# Side-chain replacements in a minibinder against a FAS1 domain-containing protein

Target, a FAS1 domain-containing protein or one domain of it: MPNLLQTASEAGSFKTLLSAIEKAGISAELENTEGSFTLLAPTDDAFSKLPEEKLNELLEDLPKLRRVLSYHVLDGDVRFEDLTEIFEAPTLEGSIIAVDHEGGIKVNDVPVTKADILADNGVIHAIDGVLMPAILAGS

Starting minibinder, 73 residues: DPVFVERGRKYSVRQLRRSIRMTKRIAKGLLRRYRELRGDGELYPLARRYWHMLVAVRAKLREAMRQLREALA

Predicted starting complex, target first:
């Protein structure tokens, strides 16, 4: 079974995300970890909702980019069914995401659009927006 | 000898249902302990251990539910 990054690549919907991961230099961390991860993966459509200037600013600030990308990675193999049972989850960034269950599963008010894309070292959930840690969300 | 396959299936289903209920209770307890501790910086490493245990218990629950689905098919 392919790992998270290979799985995301084969899905074809995560090109911007994968480019950002490579630019941030965190590919090896996501490929070579001994544990399991959950990748909350914004689709290319989700990234297209950002103004081009905002995306470019993020891509130009590598420490910020690494932090934002780490916020999309949950510690452990958290399947969609598990998301229905929790109200929060810790991220590799260090802060939490909030999980809402009304009318479907949302993480920080961003809908999960396709869930349980299984990989060798974890699981991918496609989301319809880019998550920003509170310290970086700016108000 | 008894019709062991069907009776064994019913008996296995009852055991699986009991195991699933118990595992759900354990998971609830682990989640509660994580939530109680996660806001305390000094106890955050212990909270992370409860989170890892919760993830492991949820994986066992998924396997048990898969087995129940197969037993009922």
């Amino acid at each position: 079974m392919p790992n998270l990054l290979q799985t995301a690549s084969e899905a074809g919907s995560f090109k911007t995300l994968l480019s950002a991961i490579e630019k941030a230099g965190i590919s090896a961390e996501l490929e070579n970890t001994e544990g399991s991860f959950t990748l909350l993966a914004p689709t290319d459509d989700a990234f297209s909702k950002l103004p081009e200037e905002k995306l470019n600013e993020l891509l130009e600030d590598l420490p910020k980019l690494r932090r934002v990308l780490s916020y999309h990675v949950l510690d452990g193999d958290v399947r969609f069914e598990d998301l229905t049972e929790i109200f929060e989850a810790p991220t590799l960034e260090g802060s939490i995401i909030a999980v809402d269950h009304e009318g479907g599963i949302k993480v920080n008010d961003v809908p999960v659009t396709k869930a349980d894309i299984l990989a060798d070292n974890g699981v991918i959930h496609a989301i319809d927006g880019v998550l920003m840690p509170a310290i970086l969300a700016g108000s | 000898d008894p019709v062991f396959v069907e009776r064994g299936r019913k008996y296995s289903v009852r055991q699986l249902r009991r195991s699933i209920r118990m595992t759900k209770r354990i998971a609830k307890g682990l989640l509660r302990r994580y939530r109680e501790l996660r806001g305390d910086g000094e106890l955050y490493p212990l909270a992370r251990r409860y989170w890892h245990m919760l993830v492991a218990v949820r994986a066992k629950l998924r396997e048990a539910m898969r087995q129940l689905r197969e037993a009922l098919a």

## The site

The target presents a largely acidic face. Glu81, Asp82 and Glu85 lie on a helix, with Asp75, Asp77 and the basic Arg79 nearby. Ile86 and Phe87 in a loop, and Ala89, Pro90 and Ile96 in strands, provide nonpolar surface around Glu88. Helix 1 of the binder lies along this nonpolar stretch, while helix 2 runs from target Asp75 toward the acidic helix.

All structures and binding effects described here are computed predictions, not measurements. Each variant is built on and compared with the current lead, initially the starting design.

## Both helices against the acidic face

R62Q replaces a helix 2 arginine that forms a salt bridge with target Asp82 and rests against the like-charged Arg79. The variant is predicted to be a poorer binder than the current lead. It has no reliable pose, but neutral glutamine cannot keep the salt bridge, which may account for the loss.

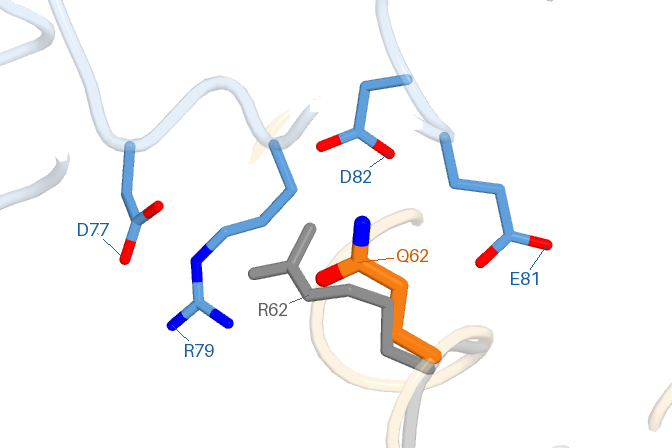
R62Q overlaid on the lead's pose, with the old side chain gray, the new one orange, and target Asp77, Arg79, Glu81 and Asp82 blue. Here and below, any dashes link polar atoms that lie close in one sampled model; the text goes by what most predictions agree on, which may be fewer bonds.

Y34Q with R62P alters the same arginine and a helix 1 tyrosine that lies against target Glu88 and Pro90. The pair weakens the modelled interaction, and the binder's placement is uncertain. Loss of the ring and a proline within a helix could each contribute.

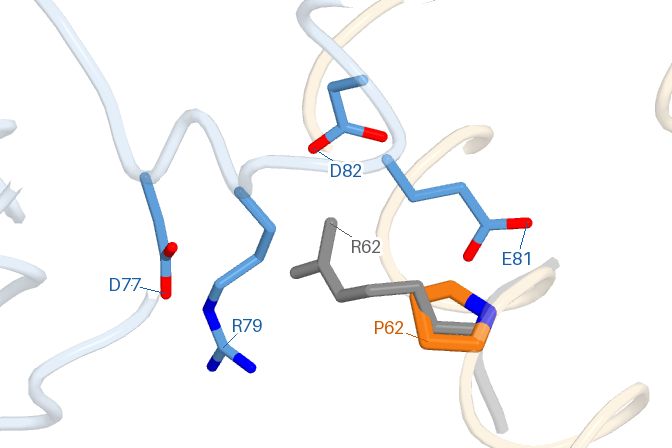
R62P overlaid on the lead's pose, near target Arg79 and Asp82.

R48Y exchanges the helix 2 arginine that pairs with target Asp75. It amounts to a predicted downgrade in binding. No dependable pose emerges, so the cause is open: the charge is gone, but the rigid ring may also fit poorly.

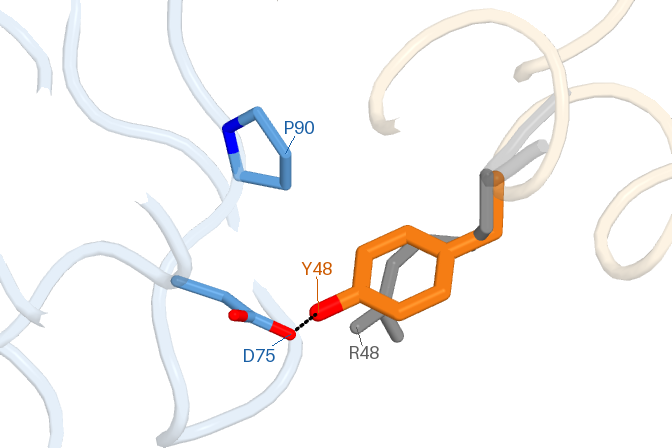
R48Y beside target Asp75 and Pro90.

L31E and R58E replace binder Leu31, which touches target Ile86, and binder Arg58, which lies against Glu85 and bridges to Asp82. Set against the current lead, this variant is predicted to underperform, with no well-defined pose. Added carboxylates are plausibly repelled by the acidic face, although their effects cannot be separated.

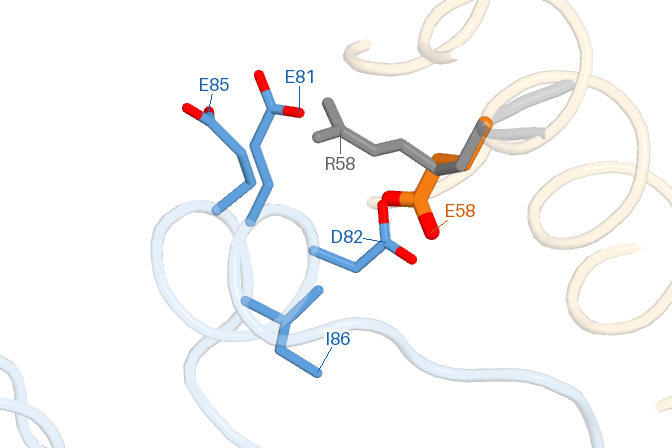
R58E overlaid on the lead's pose, near target Asp82, Glu85 and Ile86.

R62E reverses the charge of the binder residue paired with target Asp82. The result is likely a poorer binder, according to the prediction. Its placement is unresolved; repulsion from target Glu81 and Asp82 may outweigh any attraction to Arg79.

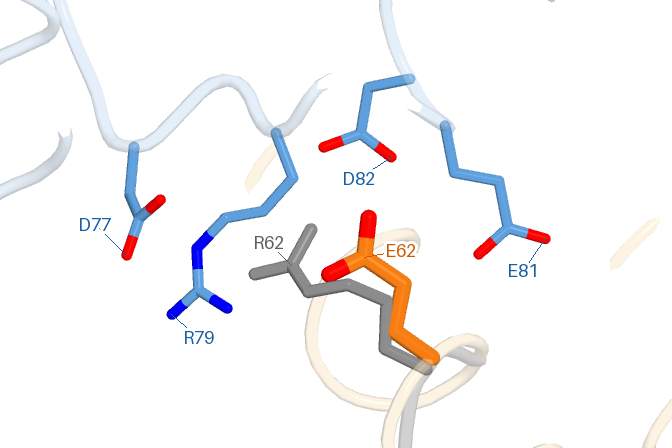
R62E overlaid on the lead's pose, near target Arg79, Glu81 and Asp82.

R58P changes only the arginine lying across target Asp82 and Glu85. It is expected to weaken the interaction, and no reliable pose results. Proline lacks the backbone hydrogen used in helical hydrogen bonds and may distort helix 2, so the variant says little about the need for arginine.

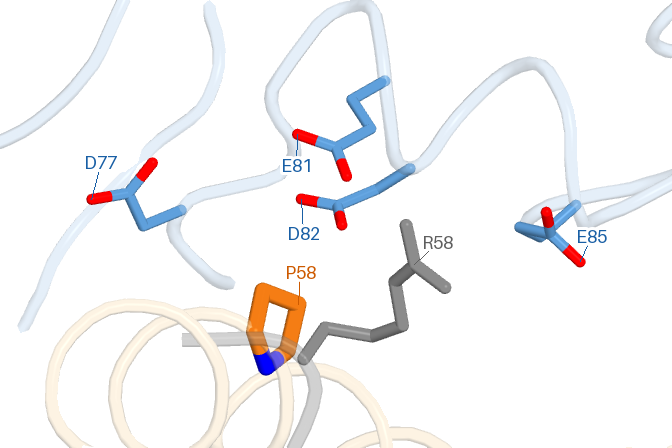
R58P beside target Asp82 and Glu85.

Y34R with R35E replaces the tyrosine on target Glu88 and Pro90 and its neighbour, which only grazes Phe87 and Glu88. The combination is a computed downgrade, with an uncertain binding geometry. Either the missing ring or a new acid near target Glu88 could be responsible.

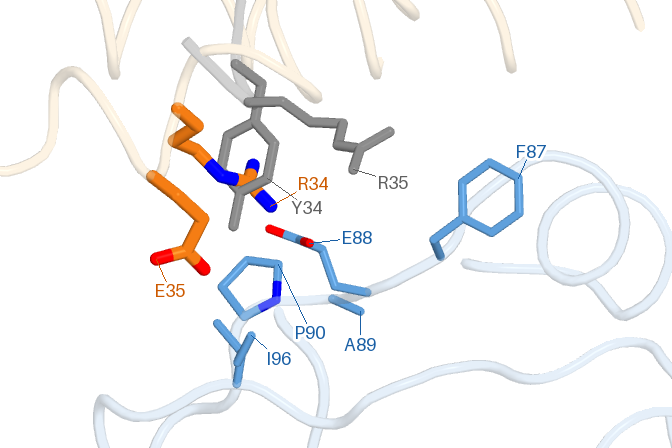
Y34R and R35E overlaid on the lead's pose, near target Phe87, Glu88 and Pro90.

## Helix 2 beside target Glu81

M65R replaces a helix 2 methionine in marginal contact with target Glu81. The variant is predicted to outperform the current lead by a wide margin and takes its place. Arg65 forms salt bridges with target Glu81 and Glu85; binder Arg58 also gains a bridge to Glu85, and Arg62 settles against Asp82. A long cationic side chain appears to reach acids that methionine leaves unpaired.

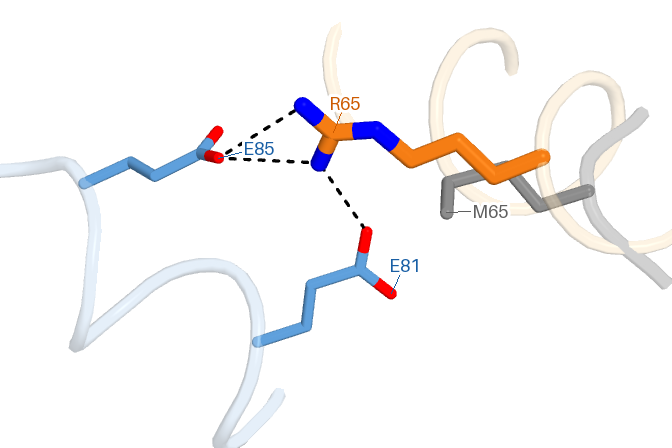
M65R beside target Glu81 and Glu85.

R62I removes the arginine that now contacts target Arg79, Glu81 and Asp82. The prediction is a far poorer binder than the current lead, without a dependable pose. Isoleucine is short, branched and uncharged, and binder Arg65 apparently cannot compensate for the missing bridge to Asp82.

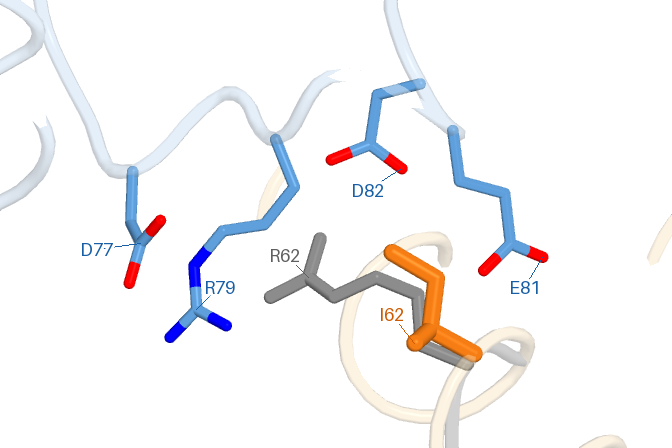
R62I overlaid on the lead's pose, near target Arg79, Glu81 and Asp82.

## The surface around target Pro90

Y34G with Y44T replaces the tyrosine on target Glu88 and Pro90 and a helix 2 tyrosine that brushes Pro90 and Gly94. Together they greatly weaken the modelled interaction and leave the pose unresolved. Glycine offers no side chain for packing and tends to destabilize helices, though Y44T may share the responsibility.

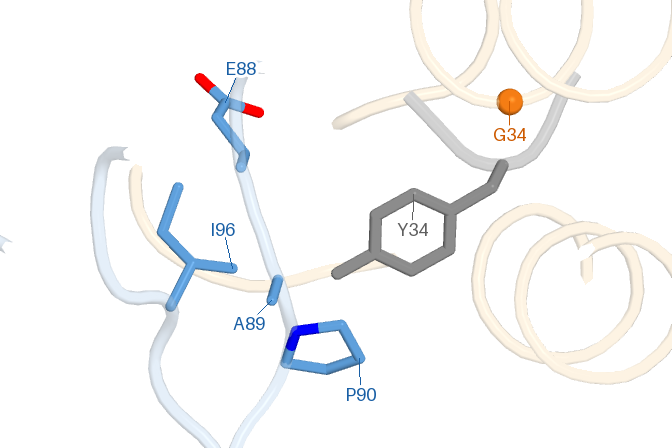
Y34G beside target Glu88, Ala89, Pro90 and Ile96.

L31F and Y34W alter the helix 1 leucine on target Ile86 and the tyrosine on Glu88 and Pro90. The pair is a predicted upgrade, and both replacements join M65R in the current lead. Phe31 contacts target Ile86, Phe87 and Glu88, while Trp34 covers Glu88, Ala89, Pro90 and Ile96. Binder Arg38 loses its packing against Glu88 but keeps the salt bridge. The larger rings probably bury more nonpolar surface.

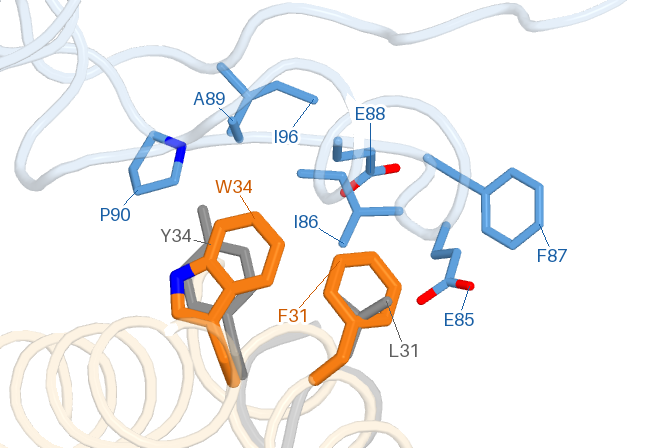
L31F and Y34W beside target Ile86, Phe87, Glu88, Pro90 and Ile96.

## Across the face, from target Asp75 to Ile96

R58L replaces the arginine that now forms salt bridges with both target Asp82 and Glu85. It is predicted to outperform the current lead and is carried forward. Leu58 still lies against both acids. Elsewhere in the binder, Lys24 gains a bridge to Glu85 and Leu61 packs against it, while Arg62 loses its packing on Asp82. Leucine favors helices and may fit the acids' methylene groups, leaving their charges to neighbouring side chains.

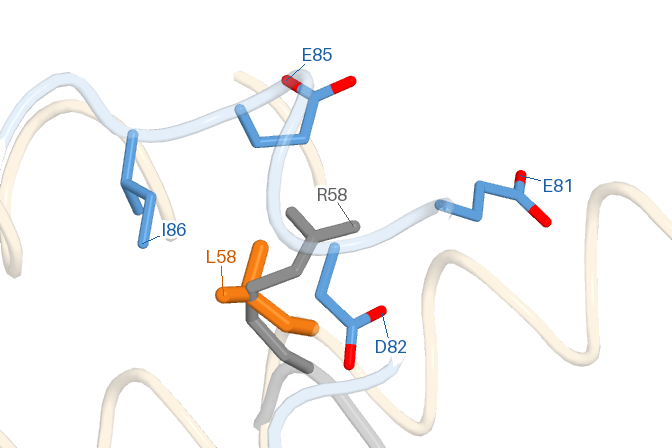
R58L beside target Asp82, Glu85 and Ile86.

W34Y restores tyrosine where tryptophan spans target Glu88, Ala89, Pro90 and Ile96. Predicted binding is on par with the current lead, which keeps Trp34. Tyr34 touches only Glu88 and Pro90 but hydrogen-bonds to Glu88, and binder Arg38 packs there again. These changes may offset one another, and the tie suggests that Phe31 supplies much of the earlier pair's gain.

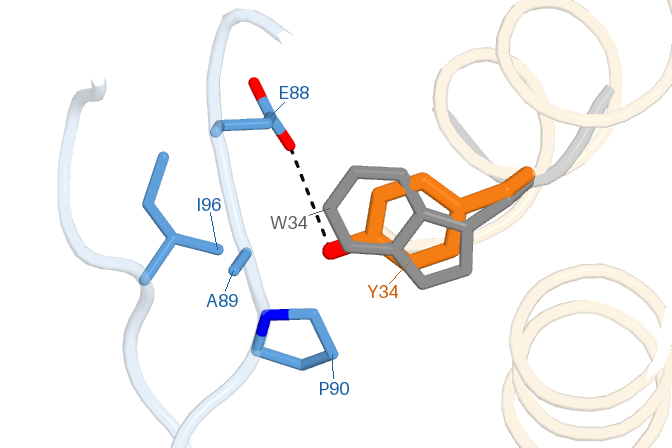
W34Y beside target Glu88, Ala89, Pro90 and Ile96.

R48M removes the binder's salt bridge to target Asp75. It leaves the computed interaction about as strong as before, and Arg48 stays. Met48 contacts target Pro90, and binder His52 gains packing on Asp75. The bridge thus seems dispensable in this lead; the R48Y result may reflect the ring's shape or the different design in which it is tested.

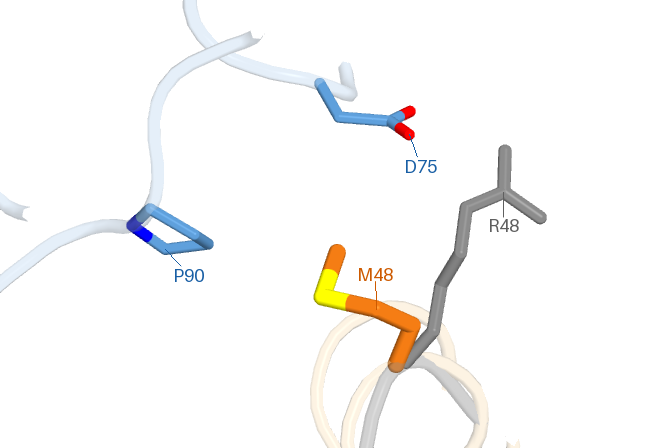
R48M beside target Asp75 and Pro90.

R38M replaces a helix 1 arginine that bridges to target Glu88 and touches Ile96. The replacement is predicted to be neutral for binding and is not retained. Met38 keeps the Ile96 contact, suggesting that this salt bridge adds little.

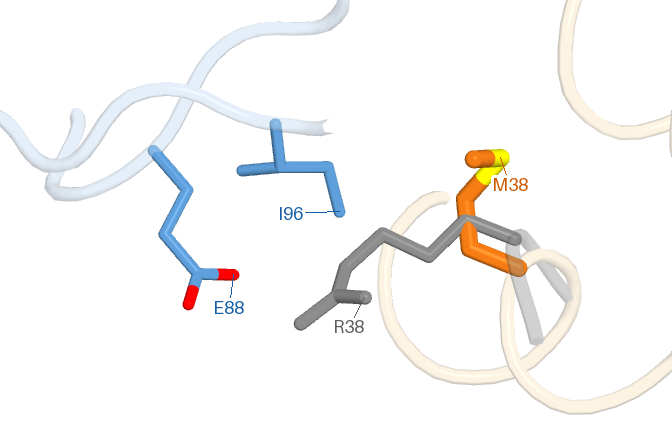
R38M beside target Glu88 and Ile96.

L58N puts a polar amide in place of the leucine on target Asp82 and Glu85. The variant is predicted to underperform the current lead. Asn58 touches only Asp82, and binder Leu61 also loses contact with Glu85. Reduced packing and asparagine's low helix propensity are both plausible causes.

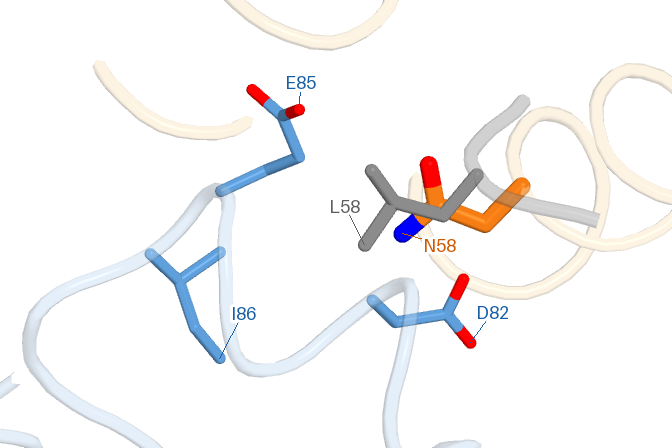
L58N beside target Asp82, Glu85 and Ile86.

W51L with R62K changes two helix 2 residues. Trp51 hydrogen-bonds to the backbone of target Asp75 and rests against Asp75, Ala89 and Pro90; Arg62 touches Arg79 and Glu81 and bridges to Asp82. The variant is expected to be a far poorer binder, and it cannot be placed reliably. Leucine lacks the indole's hydrogen-bond donor and breadth, while lysine keeps the charge without the guanidinium geometry. Either change could explain the loss.

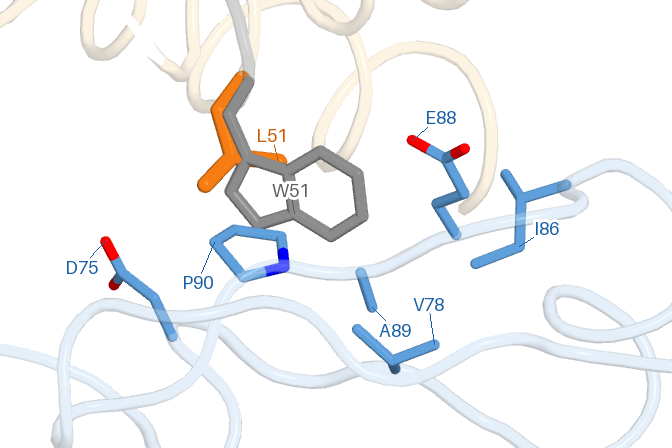
W51L overlaid on the lead's pose, near target Asp75, Ala89 and Pro90.

## The whole interface

The best design overall carries L31F, Y34W, R58L and M65R. It is predicted to bind far better than the starting design, and its interface is modelled with confidence.

Final sequence: DPVFVERGRKYSVRQLRRSIRMTKRIAKGLFRRWRELRGDGELYPLARRYWHMLVAVLAKLREARRQLREALA

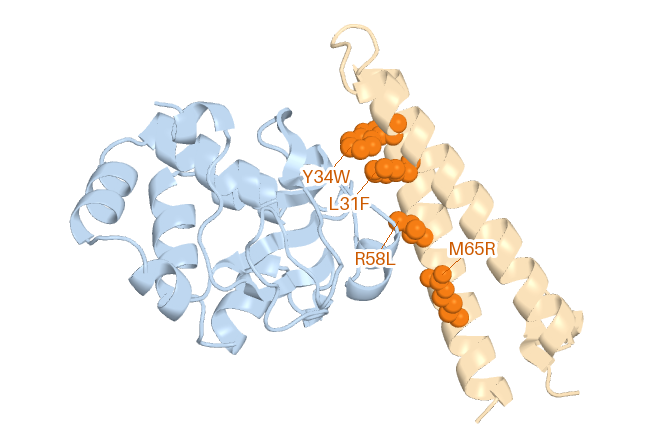
The final complex, with the target pale blue, the binder pale orange and the side chains that differ from the start as orange spheres.

Opposite the target's acidic helix, the predictions favor arginine at binder positions 62 and 65, pairing with Asp82 and with Glu81 and Glu85, respectively. At position 58 they prefer leucine to arginine or asparagine, so not every residue facing an acid needs a positive charge. Over the target's nonpolar stretch they favor aromatic rings: phenylalanine at 31, and tryptophan or tyrosine at 34. Binder Trp51 appears worth keeping, although it is never replaced alone, while positions 38 and 48 each accept methionine in place of arginine.

The predictions disfavor glutamine, glutamate or isoleucine at 62, tyrosine at 48, and proline within helix 2. Combined replacements also argue, less directly, against removing the ring at 34 or placing acids at 31, 35 or 58, opposite an already negative surface.